# A helical minibinder meets a minor tail protein

A tryptophan sits on a glycine-rich loop of the target, beside a run of strands lined with hydrophobic side chains. The target is the minor tail protein from Mclasvirinae, or possibly one domain of it, and the binder is a helical protein of 63 residues.

Target sequence: MSAQLSVLVEFKDGKPTLAINGVSRSYTRKGSAVNYASDIEQNVKRRNAWNIGRGYHSLVEPEPDIRVLTLTIPDDGPVGDGIWPELVPEVAVEWS

Starting binder: LWRRVSRKLRARGVSPIGQLILVYEFMVKKALREGVPSAAEIARRLREEPPDLEEFERLYFPQ

Predicted starting complex, target first:
């Protein structure tokens, strides 16, 4: 049995940022994080398509680079009483 | 220090796995704010570096 933590990260100029529309977002379900990222990307695509169709090319914005970092944490690992675990659970970290 | 922080989290109803999640979230977000984009380096930090629990306590249990 394992637990998940997914953190939404926007890359600007190759650097990670945690604020997306002014809010740092984390989810305990990877699907929720992926859906939120997809919604933001689709909204930008729709706005850009509308501006292109109207001839407002100067208002077209680059699509945001939103990535999801997911941690998988074994919940059967030791959680030390009084000391941060000397045997840290094997945690997997992946970009998706 | 962890015992104090863990006790505070438990008093808020946070399960043992939830406590790990919160501290790992803190560590991951700190690494990302420092500009670390590598999943491998973040995983290394989570395994090998002690969390700054004084900073964690200040952020999650402000005075």
């Amino acid at each position: 049995m394992s637990a998940q933590l997914s953190v939404l990260v926007e890359f600007k100029d190759g650097k990670p940022t945690l604020a997306i529309n002014g809010v740092s977002r984390s989810y305990t379900r990877k699907g929720s994080a992926v859906n939120y990222a997809s919604d933001i990307e689709q909204n930008v695509k729709r706005r850009n398509a509308w501006n292109i169709g109207r001839g407002y090319h100067s208002l077209v914005e680059p699509e945001p680079d939103i990535r999801v970092l997911t941690l998988t944490i074994p919940d059967d690992g030791p959680v030390g009483d009084g000391i941060w675990p000397e045997l840290v659970p094997e945690v997997a970290v992946e970009w998706s | 220090l962890w015992r104090r922080v863990s006790r505070k989290l438990r008093a808020r109803g946070v399960s043992p796995i939830g406590q790990l999640i919160l501290v790992y979230e803190f560590m991951v977000k700190k690494a990302l704010r420092e500009g670390v984009p590598s999943a491998a380096e973040i995983a290394r930090r989570l395994r090998e570096e002690p969390p700054d629990l004084e900073e964690f306590e200040r952020l999650y249990f402000p005075q």

Each step changes the running best and is compared with it. All structures and outcomes here are computed predictions, and none is measured.

## The long helix and its neighbors

Step 1 changes the binder's Pro16 to Arg, Tyr24 to His and Pro37 to Val. Predicted affinity rises, making this the running best. Where proline only grazed the target's Val79, Arg16, early in helix 2, forms a salt bridge with the target's Asp75 and a hydrogen bond to its Gly77 backbone. Further along, His24 stays against the target's Ile73 and loop tryptophan, Trp84, but gives up Val91. In the following loop, Val37 keeps its contact with the target's Phe11 and backbone hydrogen bond to Trp95, and adds the target's Pro16. The three changes share the credit.

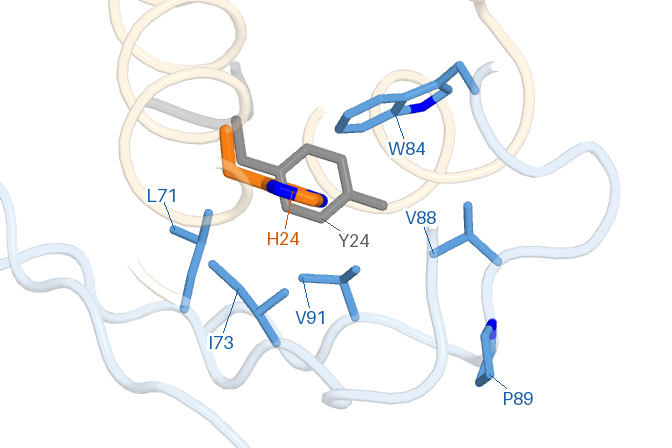
Tyr24 to His near the target's Ile73, Trp84 and Val91, with the old side chain gray, the new one orange and target residues blue. These views use one predicted model apiece and draw its polar contacts as dashes; the text goes by what most predictions agree on, which may be fewer bonds.

Step 2 changes Ile21 to Ser, Glu25 to Ile and Leu32 to Ile, all in helix 2, and computed binding goes down. Ser21 touches the target's Leu5 instead of Ala3, while Ile32 trades the target's Trp95 for Pro16. Ile25 adds packing on the target's Val7 but cannot hydrogen bond to its Ser26, and the binder's Lys29 loses its bond to that serine too. The lost polar contacts may contribute.

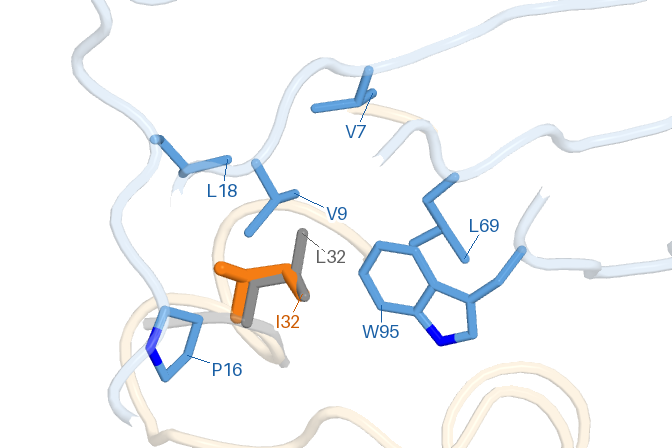
Leu32 to Ile among the target's Val9, Pro16, Leu18 and Trp95.

## Along the target's strands

In step 3, Trp2 to Met and Ala39 to Arg make the modelled interface deteriorate sharply. Trp2, in helix 1, lay against the target's Gly82, Ile83 and Trp84, and Ala39, in helix 3, against its Val93. The variant cannot be placed reliably, so its contacts are unknown. A long, charged arginine may fit poorly beside that valine, but either change could be responsible.

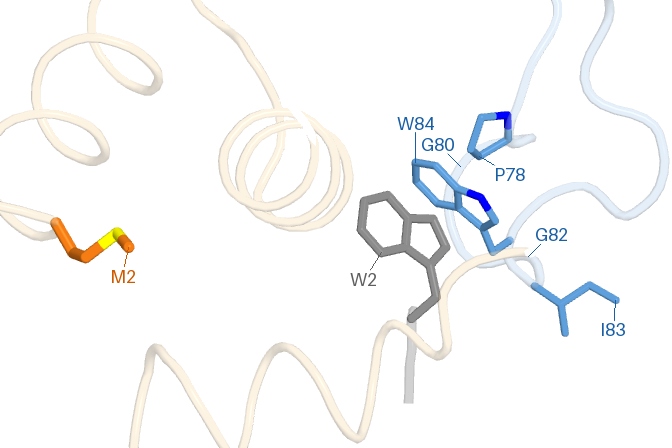
Trp2 to Met near the target's Gly82, Ile83 and Trp84, overlaid on the earlier pose.

Step 4, Leu32 to Asp with Ala43 to Gln, is expected to reduce affinity greatly. No trustworthy binding mode emerges. Ala43, in helix 3, touched the target's Val93, and Leu32 nestled among its Val9, Leu18 and Trp95. Burying a charge in such oily surroundings is costly, which makes aspartate the likelier cause.

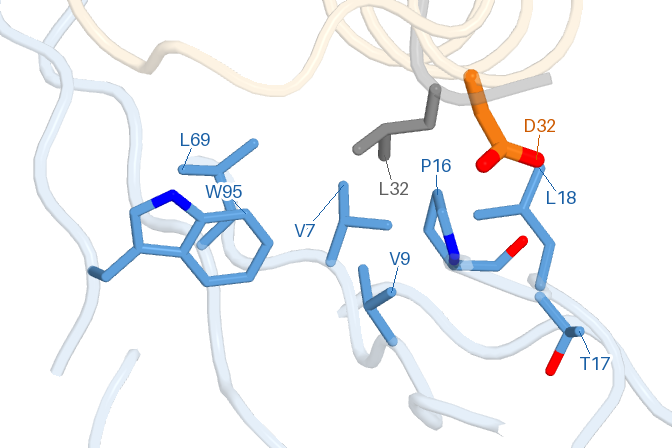
Leu32 to Asp near the target's Val9, Leu18 and Trp95, overlaid on the earlier pose.

With Ala39 to Pro and Tyr60 to Arg in step 5, the modelled interface improves, and both changes are carried forward. Pro39 keeps the target's Val93 and also reaches Trp95; its compact ring plausibly suits this spot near the start of helix 3. Position 60, in helix 4, has no consistent target contact before or after, though an indirect effect is possible. The binder's Arg47 gains a salt bridge with the target's Glu90, while its Ala43 slips off Val93.

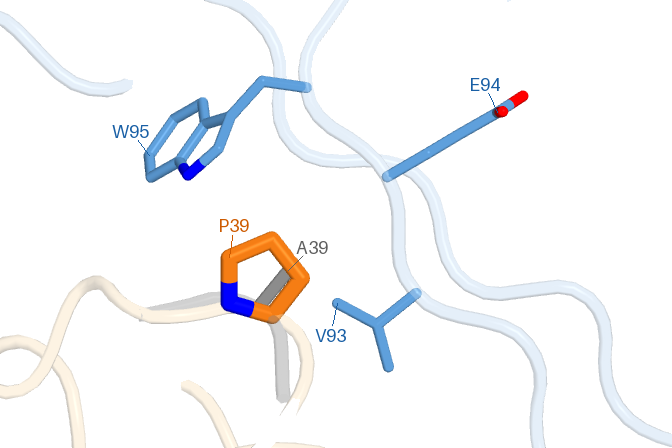
Ala39 to Pro beside the target's Val93, Glu94 and Trp95.

Step 6 changes Ala43 to Lys, and predicted affinity holds steady, so the running best stays. Alanine only brushed the target's Val91 and Val93, whereas lysine lies against Val93 and forms a salt bridge with Glu90. That glutamate already has a partner in the running best, so another may add little.

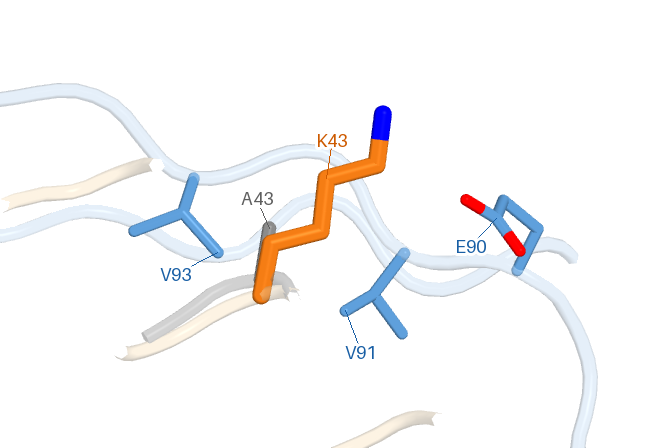
Ala43 to Lys near the target's Glu90, Val91 and Val93.

Step 7 changes Ile42 to Ala, and computed binding goes down steeply. Isoleucine rested on the target's Val93, and without it the binder has no dependable placement. Since this is the only change, hydrophobic bulk here appears important, whether for covering the target or for holding helix 3 in position.

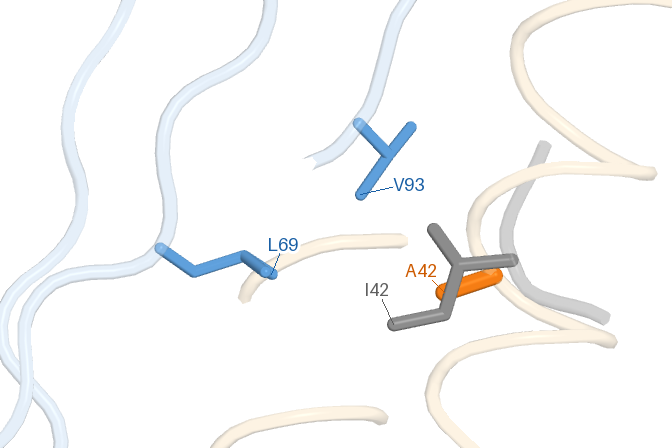
Ile42 to Ala near the target's Leu69 and Val93, overlaid on the earlier pose.

## The tryptophan loop and helix 3

Arg3 to Glu, in step 8, leaves computed binding about level and is not kept. Both side chains, in helix 1, touch the target's Gly82, and the variant adds a hydrogen bond to it between backbones. Such a bond needs no particular side chain, and charge seems to matter little here.

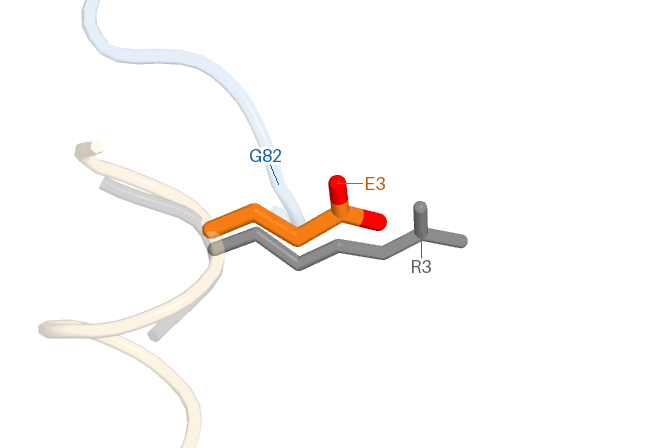
Arg3 to Glu beside the target's Gly82.

Step 9 pairs Val23 to Leu with Ile42 to Val. Predicted affinity hardly moves, and neither is kept. Val42 still covers the target's Val93, so a slightly smaller hydrophobe apparently suffices. In helix 2, Leu23 only skims the target's Trp84, which valine pressed against. The binder's Trp2 and His24 lose that ring too, perhaps offset by gains such as a salt bridge from the binder's Arg3 to the target's Asp81.

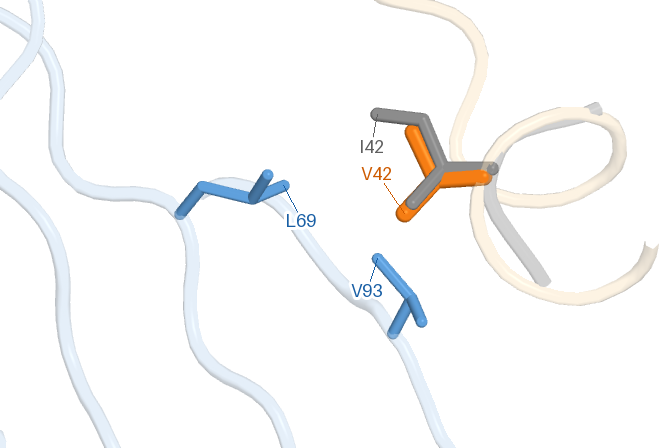
Ile42 to Val near the target's Leu69 and Val93.

In step 10, Trp2 to Tyr and Ile42 to Leu leave the modelled interface about as good, and the running best stands. Trp2 spread across the target's Val79, Gly82, Ile83 and Trp84 and hydrogen bonded to its Gly80 backbone; tyrosine lies against Asp81 instead. Leu42 keeps the target's Val93 and adds Leu69. Either the tryptophan's contacts are worth less than they look, or leucine compensates.

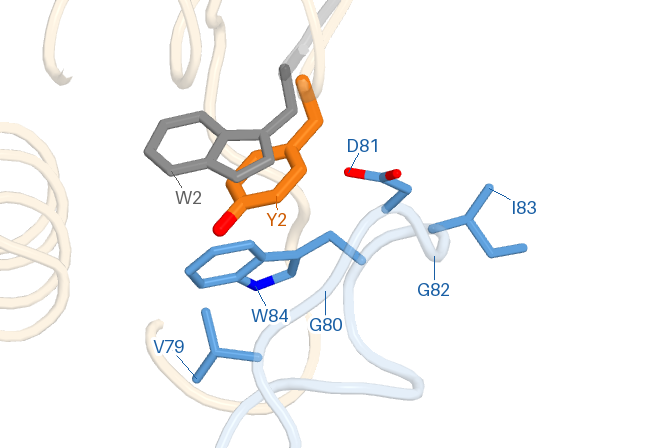
Trp2 to Tyr along the target's loop from Val79 to Trp84.

Step 11 changes Pro39 to Val and Arg47 to Pro, and predicted affinity falls a long way. Val39 keeps the target's Val93 but loses Trp95, and Pro47 cannot form the salt bridge with the target's Glu90. Proline this late in helix 3 may also distort the backbone, which could explain why the binder's His24 and Pro51 come off the target's Trp84.

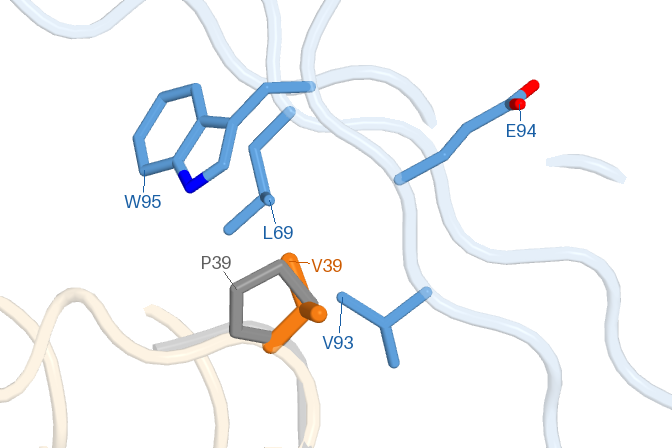
Pro39 to Val near the target's Val93 and Trp95.

## The middle of helix 2

Step 12 brings His24 to Lys and Glu25 to Leu, and the modelled interface deteriorates badly. Lys24 still touches the target's Ile73 and Trp84, but puts a charge on a hydrophobic surface. Leu25 keeps the target's Leu5, yet as in step 2, the hydrogen bonds from binder positions 25 and 29 to the target's Ser26 vanish. The binder's Leu32 and Leu46 also lose some packing.

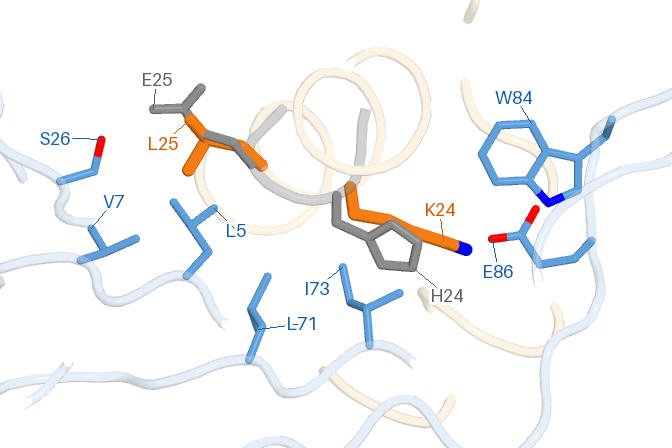
His24 to Lys and Glu25 to Leu, with the target's Leu5, Ser26, Ile73 and Trp84.

Leu32 to Gln, alone in step 13, is expected to reduce affinity severely. Leucine fitted among the target's Val9, Leu18, Leu69 and Trp95. Glutamine keeps only Leu18 and hydrogen bonds to the target's Leu8 backbone, while the binder's Val37 loses its backbone bond to Trp95. A new polar contact seems a poor exchange for filling this pocket.

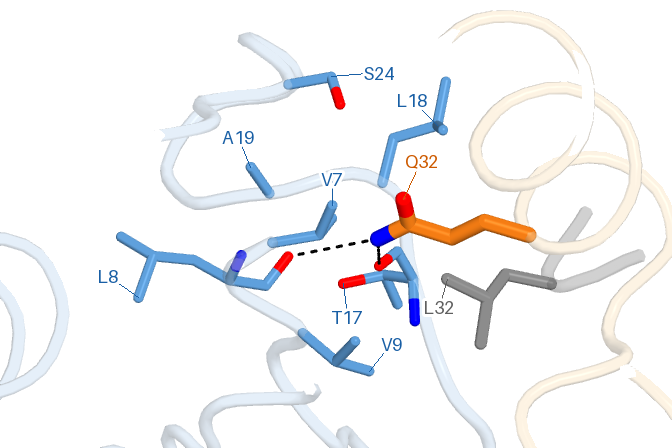
Leu32 to Gln near the target's Leu8, Val9 and Leu18.

Step 14 combines Val28 to Phe with Leu32 to Val, and computed binding goes far down. Phe28 extends from the target's Leu71 to Val7 and Leu69, but the shorter Val32 misses Leu69 and Trp95. The binder's Arg47 also loses its salt bridge. Extra bulk one turn away apparently cannot replace leucine's reach, and may itself crowd the site.

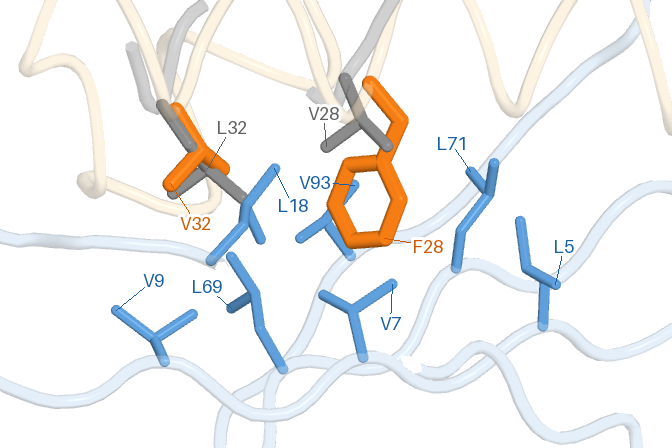
Val28 to Phe and Leu32 to Val among the target's Val7, Val9, Leu18, Leu69 and Leu71.

Predicted affinity falls sharply in step 15, with His24 to Phe and Ile42 to Ser. The contacts of His24 with the target's Ile73 and Trp84, and of Ile42 with its Val93, give way to an uncertain placement. Serine is the stronger suspect, since alanine there had a similar effect and the starting design accommodated an aromatic ring at position 24.

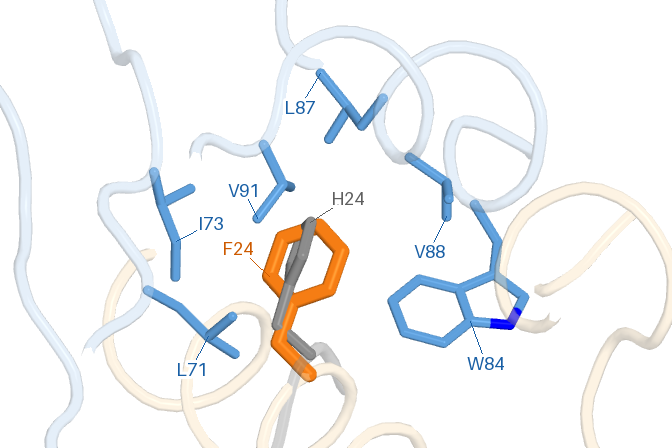
His24 to Phe near the target's Ile73 and Trp84, overlaid on the earlier pose.

## The N-terminus and the loop's edge

Step 16 changes Leu1 to Asp, and computed binding goes up, giving a new running best. Both residues merely graze the target's Gly82, and the only new contact is distant, between the binder's Lys29 and the target's Val7. The contacts do not explain the gain, though aspartate can stabilize the start of a helix.

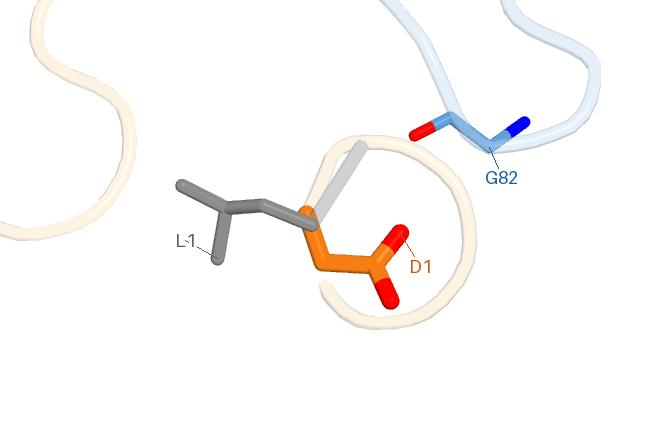
Leu1 to Asp beside the target's Gly82.

Step 17, Arg3 to Asp with Leu20 to Val, leaves predicted affinity much the same and is set aside. Asp3 loses arginine's faint touch on the target's Gly82. In helix 2, Leu20 lay against the target's Val79 and Trp84, whereas valine only brushes Ile73 and Trp84. This edge seems to tolerate looser packing.

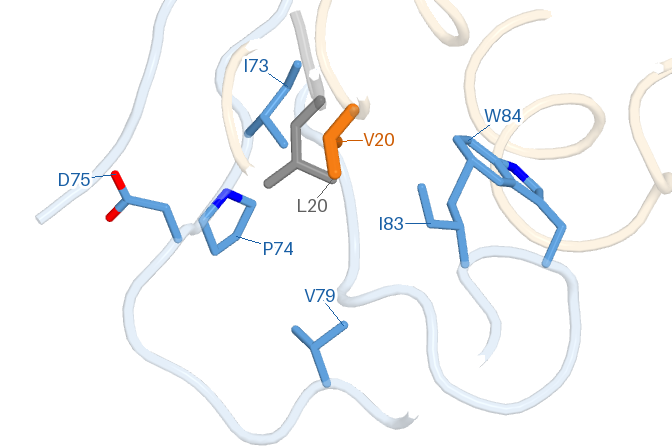
Leu20 to Val near the target's Ile73, Val79 and Trp84.

In step 18, Asp1 to Gln and Arg16 to Pro make little difference to computed binding, so the running best remains. Gln1 drifts from the target's Gly82. Pro16 rests on the target's Val79, giving up arginine's salt bridge to Asp75 and bonds to the Asp75 and Gly77 backbone. Those polar contacts therefore look dispensable, and may not have driven the gain in step 1.

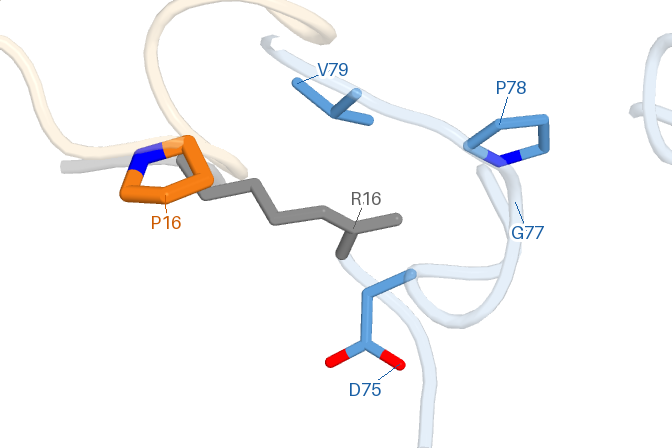
Arg16 to Pro near the target's Asp75, Gly77 and Val79.

## The whole interface

The overall best is the design from step 16, carrying Asp1, Arg16, His24, Val37, Pro39 and Arg60. Its interface is confidently modelled, and its predicted affinity is far above the start's.

Final binder: DWRRVSRKLRARGVSRIGQLILVHEFMVKKALREGVVSPAEIARRLREEPPDLEEFERLRFPQ

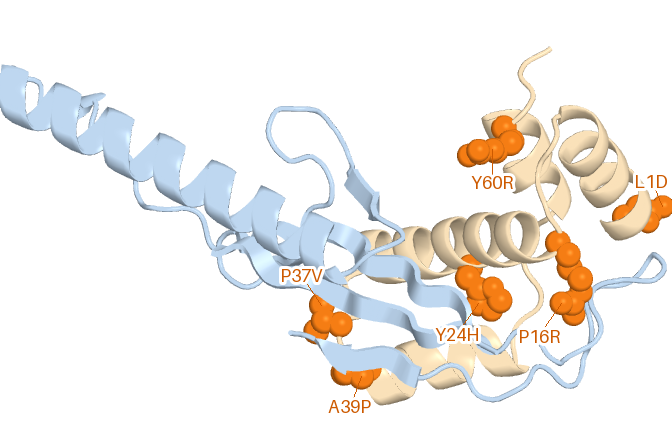
The final complex, with the target pale blue, the binder pale orange and side chains that differ from the start as orange spheres.

Above all, the predictions favor hydrophobic coverage of the target's strands. Binder position 32 wants leucine, reaching the target's Val9, Leu18, Leu69 and Trp95. Position 42 wants isoleucine, valine or leucine over the target's Val93.

With less certainty, because these changes came in groups, they favor binder Val37 and Pro39 beside the target's Trp95, His24 against its Ile73 and Trp84, Glu25 bonding to its Ser26, and Arg47 facing its Glu90. Aspartate is preferred to leucine at binder position 1, while positions 3, 16, 20 and 23 appear more forgiving.

The clearest things to avoid are polar side chains at binder position 32 and very small ones at 42. Shortening 32, making 25 hydrophobic, and placing lysine at 24, arginine at 39 or proline at 47 also accompany predicted losses.